The target is cutinase from sordariomyceta.

Target sequence: MLLNSVILLALAHHAFASPIQPRQSFTGDTENGLSGPCKSYTVIFARGTTESGNVGTVAGPPFFQALASRVGNGNLAVQGVDYPADIAGFLAGGDATGSKTMASLVQQAMTQCPSSKVVMSGYSQGGQLVHNAAAQLPASVTANVAAAVIFGDPDNGTAVQGVPAARTDIICHAGDNICQHGDLILLPHLTYGQDAGAAADFVVSVTT
Starting binder: MSVTDEEFEGMTPEERIEALREMLEENPFAVMDKSFSDTLVGRAARELLYSKYPEDEEVVEEELRKQ

The two are predicted to dock like this:
Amino acid sequence: MLLNSVILLALAHHAFASPIQPRQSFTGDTENGLSGPCKSYTVIFARGTTESGNVGTVAGPPFFQALASRVGNGNLAVQGVDYPADIAGFLAGGDATGSKTMASLVQQAMTQCPSSKVVMSGYSQGGQLVHNAAAQLPASVTANVAAAVIFGDPDNGTAVQGVPAARTDIICHAGDNICQHGDLILLPHLTYGQDAGAAADFVVSVTT
Amino acid sequence: MSVTDEEFEGMTPEERIEALREMLEENPFAVMDKSFSDTLVGRAARELLYSKYPEDEEVVEEELRKQ
């Protein structure tokens, strides 16, 4: 009789049953969706320098909200990259450990959730992490990345290695000095939330 | 960033930390400009930055020295 396991489960259910967690609003600065159930879409996102949490506030959350709106709110998982996001990392071409972490999270997403459409995405230094992570991944992995989406890319003008150009969207505003390979934070670098809808449309267009 | 030294001095300690966090999140590279970094607000921003991102102290201070 499996009564021992059933009794333990029943007691756990009785004592600690929680409401389901059906809604993800993607309004916070921290997302750990790889700890939850598999979804039709998975975004691995790297935030910009000094942004809070692991997905920040400027580009990540607007993009996630726009994408969730299009694919169904319960069909998107987001995993932020935990990394320092410091100035030293930006000046070094993207934090090296964070870049390895991003590569590992992409592989984890594909192994853990083999039917999920995995998107690599980043803002500012996070865009450097996307490029670095892709360069570290096997070509068989990057060929299966469903989309690469970068906002305010310090490496603008360079392809995301191994991801087809048709599935890559590098979004740079006119006048964004970061996209011109500088280090000045000007207003065009701060407004990428405005491109959330177009970025989400791109992802849907290349995945359906 | 729009916070002056006078405005900053009028803030509570909690308000100062929040103002510095917002400034650094919006434009972390402002601390590498000597004219800002030598203000009261700029020195406080650098102190907060270095406490959160220890590897930045050497990089930022070297850049400021060049100016």
């Amino acid at each position: 009789m499996l009564l021992n396991s059933v009794i333990l489960l029943a007691l756990a259910h009785h004592a600690f049953a929680s409401p389901i967690q059906p809604r993800q609003s993607f309004t916070g600065d921290t997302e750990n969706g790889l700890s939850g159930p598999c979804k039709s879409y998975t975004v691995i996102f790297a935030r910009g320098t000094t942004e809070s949490g692991n997905v920040g506030t400027v580009a990540g959350p607007p993009f996630f909200q726009a994408l969730a709106s299009r694919v169904g709110n319960g069909n998107l998982a987001v995993q932020g990259v935990d990394y320092p996001a410091d100035i030293a990392g930006f000046l070094a071409g993207g934090d090296a450990t964070g870049s390895k972490t991003m590569a590992s999270l992409v592989q984890q997403a594909m192994t853990q959730c083999p039917s999920s459409k995995v998107v690599m995405s980043g803002y500012s230094q996070g865009g450097q992490l996307v490029h670095n992570a892709a360069a570290q991944l096997p070509a068989s992995v990057t060929a299966n990345v469903a989309a690469a989406v970068i906002f305010g890319d310090p490496d603008n003008g360079t392809a995301v290695q191994g991801v087809p150009a048709a599935r890559t969207d590098i979004i740079c505003h006119a006048g964004d000095n970061i996209c011109q390979h500088g280090d000045l934070i000007l207003l065009p670098h701060l407004t990428y939330g405005q491109d959330a809808g177009a970025a989400a449309d791109f992802v849907v267009s290349v995945t359906t | 960033m729009s916070v002056t030294d006078e405005e900053f001095e009028g803030m509570t300690p909690e308000e100062r930390i929040e103002a510095l966090r917002e400034m650094l999140e919006e434009n972390p590279f402002a601390v590498m400009d000597k004219s800002f970094s030598d203000t009261l607000v700029g020195r406080a921003a650098r102190e907060l930055l270095y406490s959160k991102y220890p590897e930045d102290e050497e990089v930022v201070e070297e850049e400021l020295r060049k100016q």

The complexes described here are computer models, and the binding effects are predictions made by scoring those modelled interfaces, not measurements.

### Mutant 1: aspartate in place of Glu25

The starting design is the first running best. Its Glu25 sits in helix 2 of the binder, close to the target's Glu51. Both side chains are negatively charged, so this is a pairing that should repel mildly. The substitution keeps the charge and shortens the side chain by one carbon.

Against the running best, aspartate at position 25 is predicted to leave the binder a poorer binder. The model no longer settles on one way of docking, so there are no new contacts to describe. Since the charge is unchanged, the shorter reach is the likelier cause. Glu25 stays.

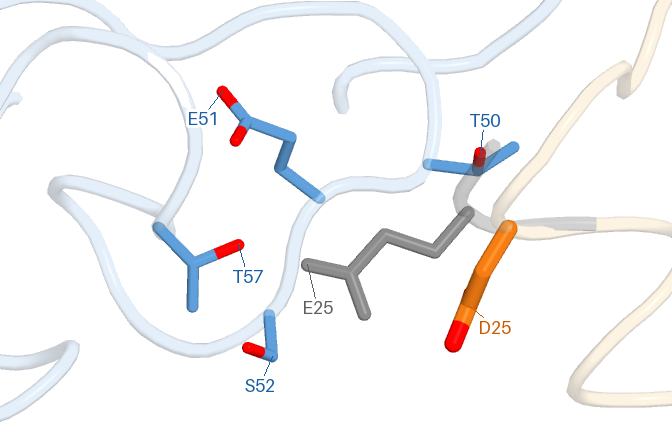
Aspartate in place of the binder's Glu25, shown with Thr50, Glu51, Ser52 and Thr57 of the target. In every panel, a dashed line is a polar contact in that particular model; the text counts only contacts that most of the models share.

### Mutant 2: histidine in place of Phe29

Phe29, in helix 3 of the binder, lies against a mostly greasy patch of the target: Ile87, Phe90 and Ile185, with Asp183 alongside. Histidine is also a flat ring, but a smaller and more polar one.

Binding strength for the histidine variant seems, by prediction, lower than for the running best. Its placement on the target is not reliably modelled, so what the histidine would touch is unknown. A plausible reading is that a polar ring is a weaker partner for isoleucine and phenylalanine than a fully hydrophobic one. The design keeps Phe29.

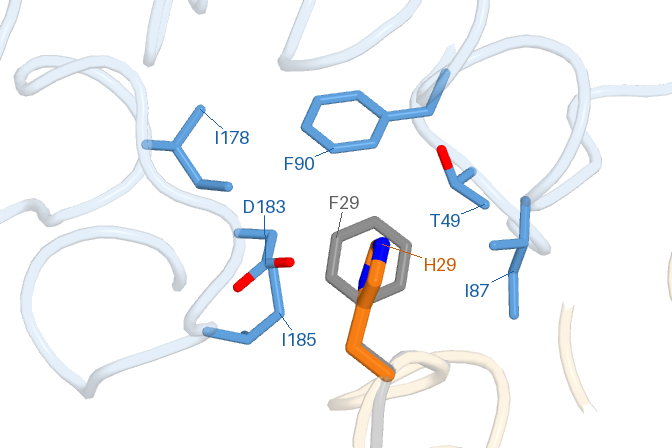
Histidine in place of the binder's Phe29, laid onto the earlier design's pose, with Thr49, Ile87, Phe90, Ile178, Asp183 and Ile185 of the target.

### Mutant 3: valine in place of Leu24

Leu24 is in helix 2, and its link to the target is a hydrogen bond from its backbone to the target's Thr50. The substitution trims the side chain but leaves the backbone group in place.

With valine at position 24, the binder is now predicted to bind the target more readily. The backbone hydrogen bond to Thr50 survives, and neighbouring residues gain contacts: Glu25 makes its own backbone hydrogen bond to Thr50, Phe29 reaches the target's Thr49, and Met32 rests against Ile87. The smaller side chain may let this part of the binder settle closer. Val24 is carried forward.

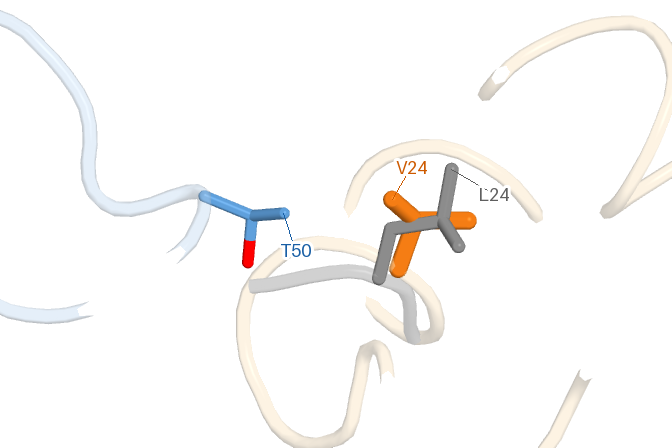
Valine in place of the binder's Leu24, near Thr50 of the target.

### Mutant 4: leucine in place of Met32

Met32, in helix 3, now lies against the target's Ile87. Methionine and leucine are both hydrophobic and similar in size, but methionine's chain is longer and more flexible.

If leucine replaces Met32, binding to the target is likely to be better, according to the model. Leu32 keeps the contact with Ile87, and Val60 in helix 6 of the binder now touches the same target residue. Perhaps the stiffer leucine pays a smaller cost for being held still in a hydrophobic contact. The running best now has Val24 and Leu32.

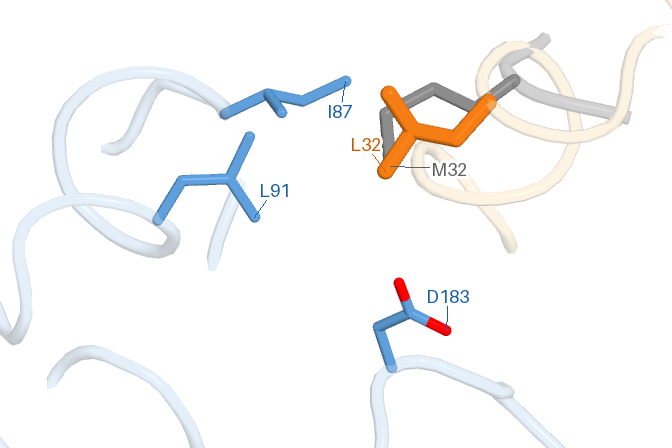
Leucine in place of the binder's Met32, with Ile87, Leu91 and Asp183 of the target.

### Mutant 5: isoleucine in place of Asn27

Asn27 is in the loop between helices 2 and 3, where it sits against the target's Ile185. The substitution exchanges a polar side chain for a hydrophobic, branched one.

Against the running best, isoleucine at position 27 is predicted to leave the binder a much poorer binder. No dependable arrangement on the target emerges. This is a useful caution, because isoleucine beside isoleucine looks attractive on paper. The contact with Ile185 does not explain the loss; the loop may need a polar side chain here. Asn27 remains.

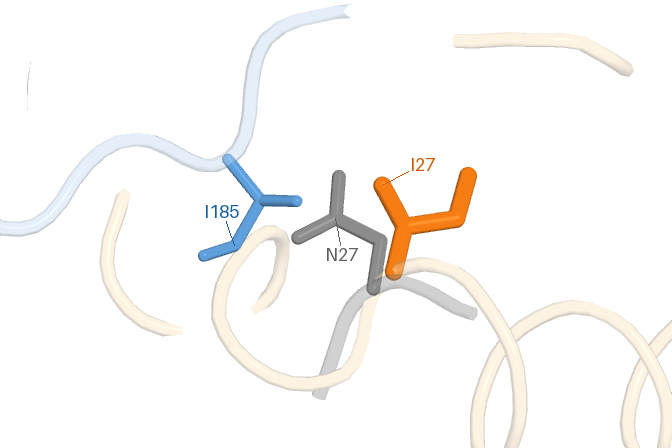
Isoleucine in place of the binder's Asn27, near Ile185 of the target.

### Mutant 6: alanine in place of Leu49

Leu49, in helix 5, is another hydrophobic side chain resting on the target's Ile87. Alanine is still nonpolar but keeps only a single methyl group.

Binding strength for the alanine variant seems far lower than for the running best, again as a prediction. The modelled docking becomes uncertain, so the contact with Ile87 cannot be assumed to persist. The likely reason is lost bulk: alanine has too little side chain to cover what leucine covered. Leu49 stays.

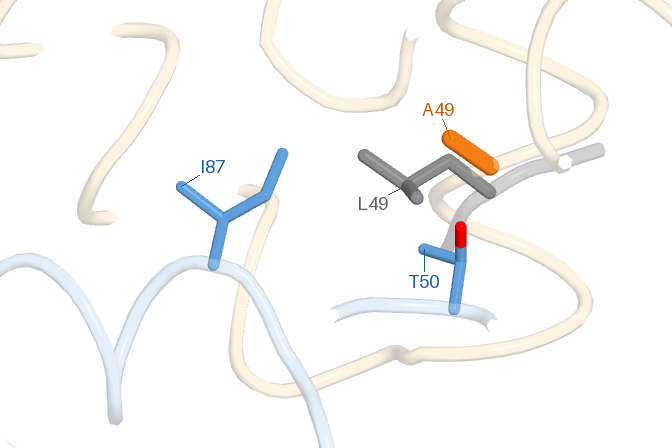
Alanine in place of the binder's Leu49, with Thr50 and Ile87 of the target.

### Mutant 7: arginine in place of Glu63

Glu63, in helix 6, is at the margin of the interface, with only a marginal contact to the target's Leu91. The substitution reverses its charge from negative to positive and lengthens the side chain.

With arginine at position 63, the binder is now predicted to bind the target more readily. Arg63 forms a salt bridge with the target's Asp183. Opposite charges attract, so this probably accounts for at least part of the gain. Arg63 joins Val24 and Leu32 in the running best.

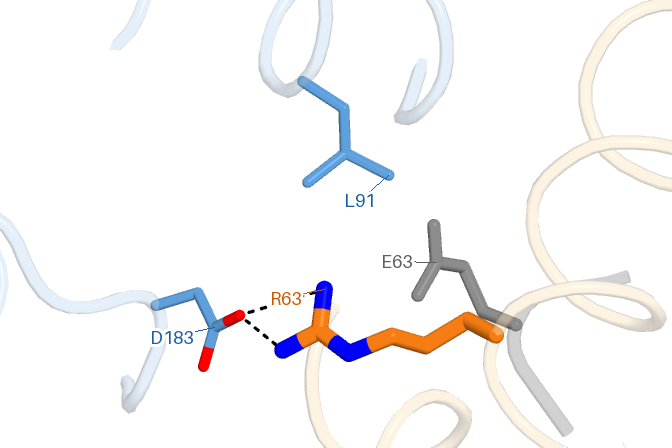
Arginine in place of the binder's Glu63, with Leu91 and Asp183 of the target.

### Mutant 8: tyrosine in place of Glu25 and glutamate in place of Asp56

Two substitutions are made together. Glu25 currently offers a backbone hydrogen bond to the target's Thr50. Asp56, in helix 6, does more: it lies against Asp86 and Ile87, and its side chain hydrogen-bonds to the backbone of Ile87 and Ala88. Those bonds come despite the like charge of nearby Asp86.

If both changes are made, binding to the target is likely to be much poorer, the prediction says. The pair leaves no trustworthy docked arrangement. Tyrosine is bulkier and uncharged, while glutamate is one carbon longer than aspartate; either change could disturb a close fit. Nothing here separates their effects, so neither can be blamed alone. Both original residues are kept.

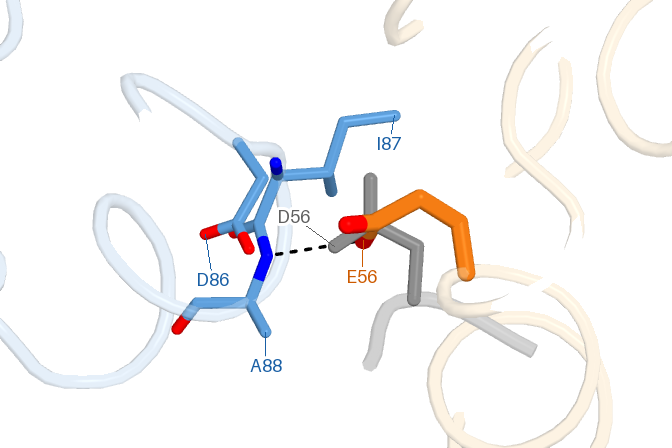
Glutamate in place of the binder's Asp56, with Asp86, Ile87 and Ala88 of the target.

### Mutant 9: phenylalanine in place of Val59

Val59, in helix 6, nestles against Ala88 and Leu91 of the target. Phenylalanine is also hydrophobic, but considerably larger.

Against the running best, phenylalanine at position 59 is predicted to leave the binder a far poorer binder. The model cannot place this variant with confidence. Since hydrophobic character is retained, size is the natural suspect: the ring may be too large for the space beside Ala88. Val59 stays.

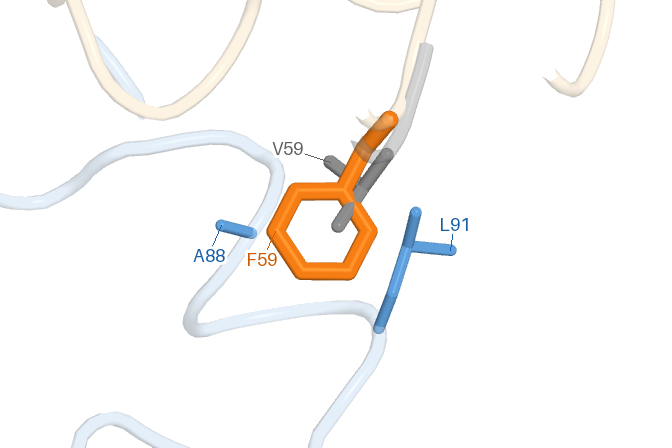
Phenylalanine in place of the binder's Val59, with Ala88 and Leu91 of the target.

### Mutant 10: proline in place of Leu40

Leu40 belongs to helix 5 and has no lasting contact with the target. Proline restricts the backbone and cannot donate the usual backbone hydrogen bond of a helix, so its effect depends heavily on where it falls.

Binding strength for the proline variant seems higher than for the running best, as predicted. Pro40 does not touch the target steadily either, so the interface contacts do not explain the gain. An effect on the binder's own shape is possible but not shown. Pro40 is carried forward with Val24, Leu32 and Arg63.

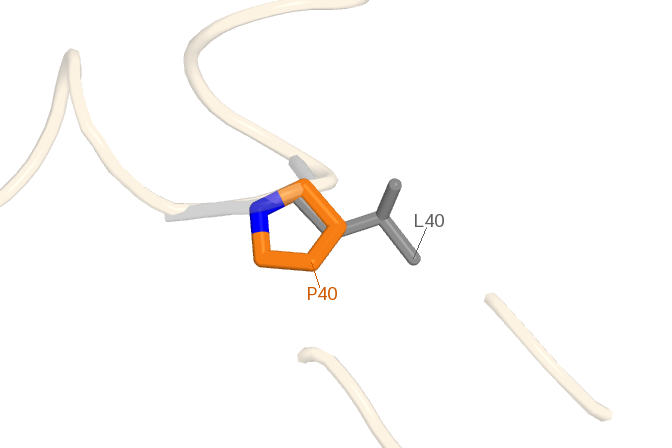
Proline in place of the binder's Leu40, with no target residue close enough to be drawn.

### Mutant 11: glycine in place of Glu55

Glu55, at helix 6, has only slight contact with Asp86 and Ala88 of the target. Glycine removes both the side chain and its negative charge.

With glycine at position 55, the binder is now predicted to bind the target about as before. A faint contact with Ala88 is all that remains. Losing a side chain that contributed little would be expected to cost little, and any relief from the like charge of Asp86 does not show as a gain. The running best keeps Glu55.

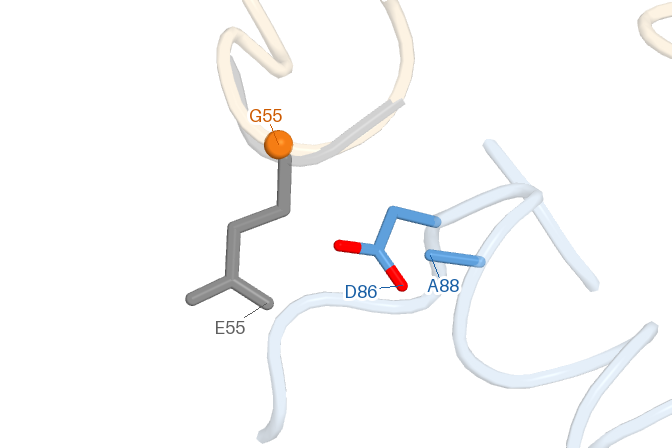
Glycine in place of the binder's Glu55, with Asp86 and Ala88 of the target.

### Mutant 12: leucine in place of Val24

This substitution restores the starting residue at position 24, now in a binder that also has Leu32, Pro40 and Arg63. Val24 holds the backbone hydrogen bond to the target's Thr50.

If leucine replaces Val24 here, binding to the target is likely to be much poorer, by the model's estimate. The docked position is no longer well defined. Leucine made the same hydrogen bond in the starting design, so the contacts alone do not explain the size of the drop. Val24 stays.

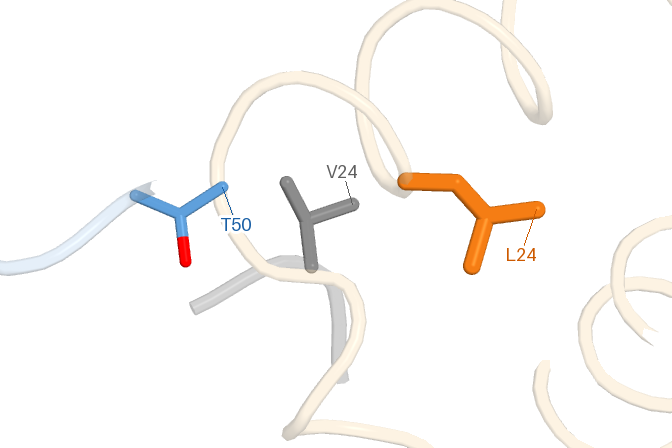
Leucine in place of the binder's Val24, near Thr50 of the target.

### Mutant 13: leucine in place of Lys52

Lys52, in helix 5, makes no stable contact with the target. The substitution replaces a positively charged side chain with a hydrophobic one.

Against the running best, leucine at position 52 is predicted to leave the binder a far poorer binder. The model gives no firm docking for it. With no contact to lose, the interface offers no direct explanation; the lost charge may matter indirectly. Lys52 remains.

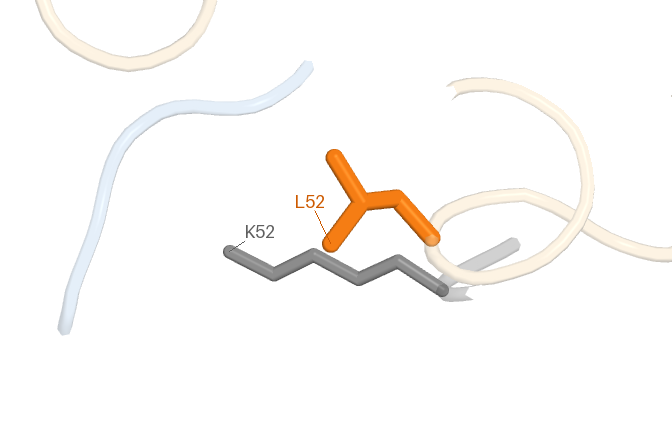
Leucine in place of the binder's Lys52, laid onto the earlier design's pose, with no target residue close enough to be drawn.

### Mutant 14: glutamate in place of Arg21 and leucine in place of Val24

Leucine is tried at position 24 again, this time alongside a charge reversal at position 21. Arg21, in helix 2, has no steady contact with the target, while Val24 has its backbone hydrogen bond to Thr50.

Binding strength for this double variant seems higher than for the running best, on the computed ranking. Leu24 keeps the hydrogen bond to Thr50, and Glu21 still makes no steady target contact. Leucine alone fared far worse in this same background, so its effect appears to depend on residue 21. Glutamate at 21 was not tried alone, so its own share is unknown. Both substitutions are carried forward.

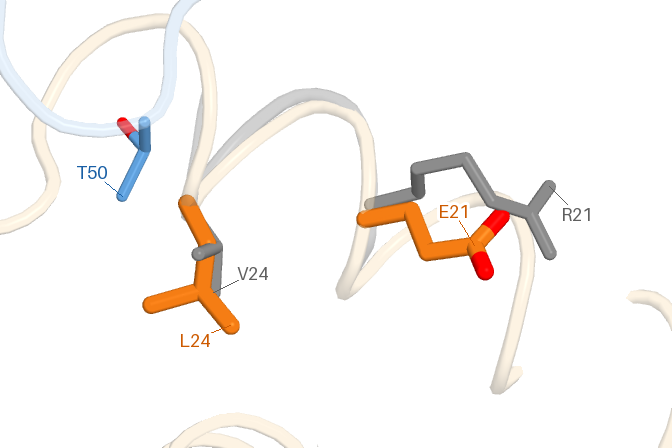
Leucine in place of the binder's Val24 and glutamate in place of Arg21, near Thr50 of the target.

### Mutant 15: tryptophan in place of Glu26

Glu26, in helix 2, lies against the target's Leu190. Tryptophan trades its charge for a large aromatic surface.

With tryptophan at position 26, the binder is now predicted to bind the target much as before. Trp26 keeps the contact with Leu190 and adds one with the target's Val58. The extra hydrophobic contact may be offset by a cost elsewhere, but the model does not show what that is. Glu26 is retained.

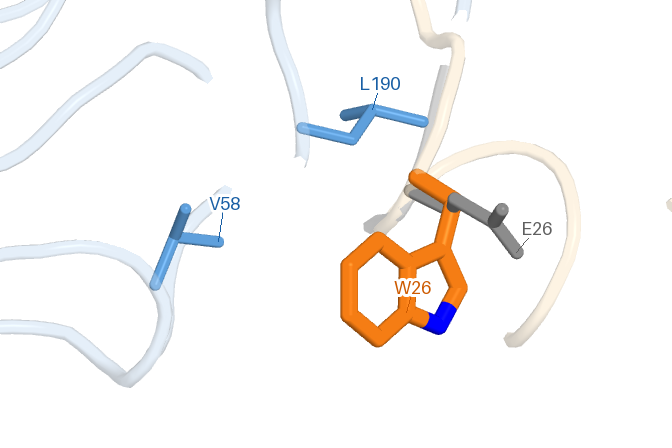
Tryptophan in place of the binder's Glu26, with Val58 and Leu190 of the target.

### Mutant 16: histidine in place of Leu32

Leu32, in helix 3, rests against Ile87 and Asp183 of the target. Histidine brings a polar ring to a position where hydrophobic side chains have served so far.

If histidine replaces Leu32, binding to the target is likely to be far poorer, as modelled. No convincing docked arrangement is found. The likely reason is that histidine is a poorer match for Ile87 than leucine. Leu32 stays.

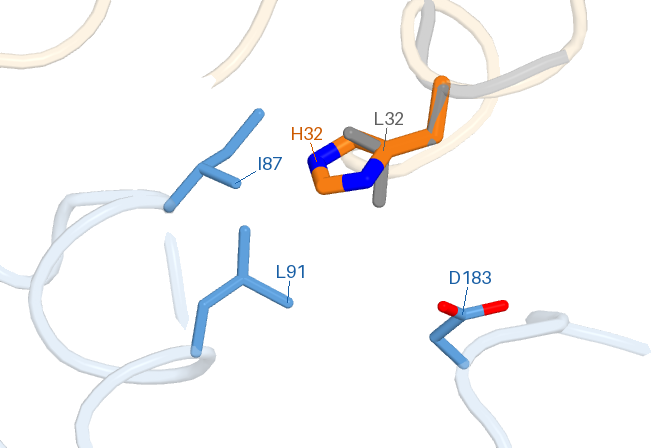
Histidine in place of the binder's Leu32, with Ile87, Leu91 and Asp183 of the target.

### The design that stands at the end

The overall best is the double variant with Glu21 and Leu24, which also carries Leu32, Pro40 and Arg63. Position 24 is back to its starting residue, so four residues differ from the start. It is predicted to bind far better than the starting design, with a confidently modelled interface.

Final binder: MSVTDEEFEGMTPEERIEALEEMLEENPFAVLDKSFSDTPVGRAARELLYSKYPEDEEVVEERLRKQ

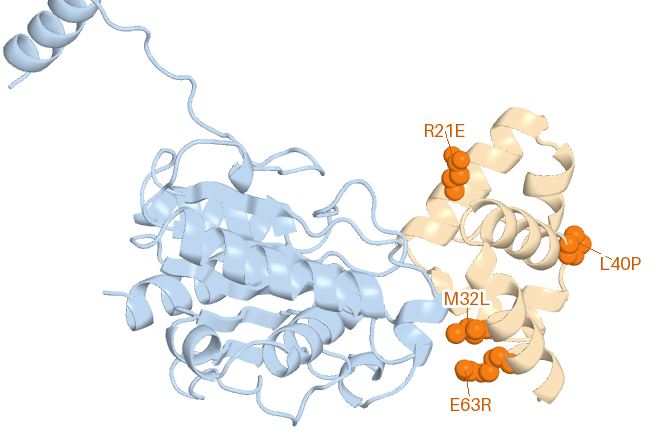
The whole final complex, with the target in pale blue, the binder in pale orange and the side chains that differ from the start as orange spheres.

### What this target wants from a binder

The predictions favor a hydrophobic core built around the target's Ile87. Phe29, Leu32 and Leu49 of the binder all rest on it, and each has a favored character: a large nonpolar ring at 29, leucine rather than methionine or histidine at 32, and more bulk than alanine at 49. Val59 covers Ala88 and Leu91, where phenylalanine appears too large. Greasy is not enough; size has to suit the place.

Around that core, polar groups need care. Arginine at 63 suits the target's acidic Asp183. Asp56 is worth keeping for its hydrogen bonds to the backbone of Ile87 and Ala88, although its replacement was tested only together with a change at 25. At 25, glutamate is favored over aspartate, and in the final model it hydrogen-bonds to Ser52. Asparagine is favored over isoleucine at 27, even beside Ile185.

Position 24 supplies a backbone hydrogen bond to Thr50 with either valine or leucine, but the better side chain depends on its surroundings and should be judged together with residue 21. Positions 26 and 55 look tolerant of the changes tried. Residues away from the interface still deserve respect: proline at 40 is favored and leucine at 52 is not, for reasons the contacts do not reveal.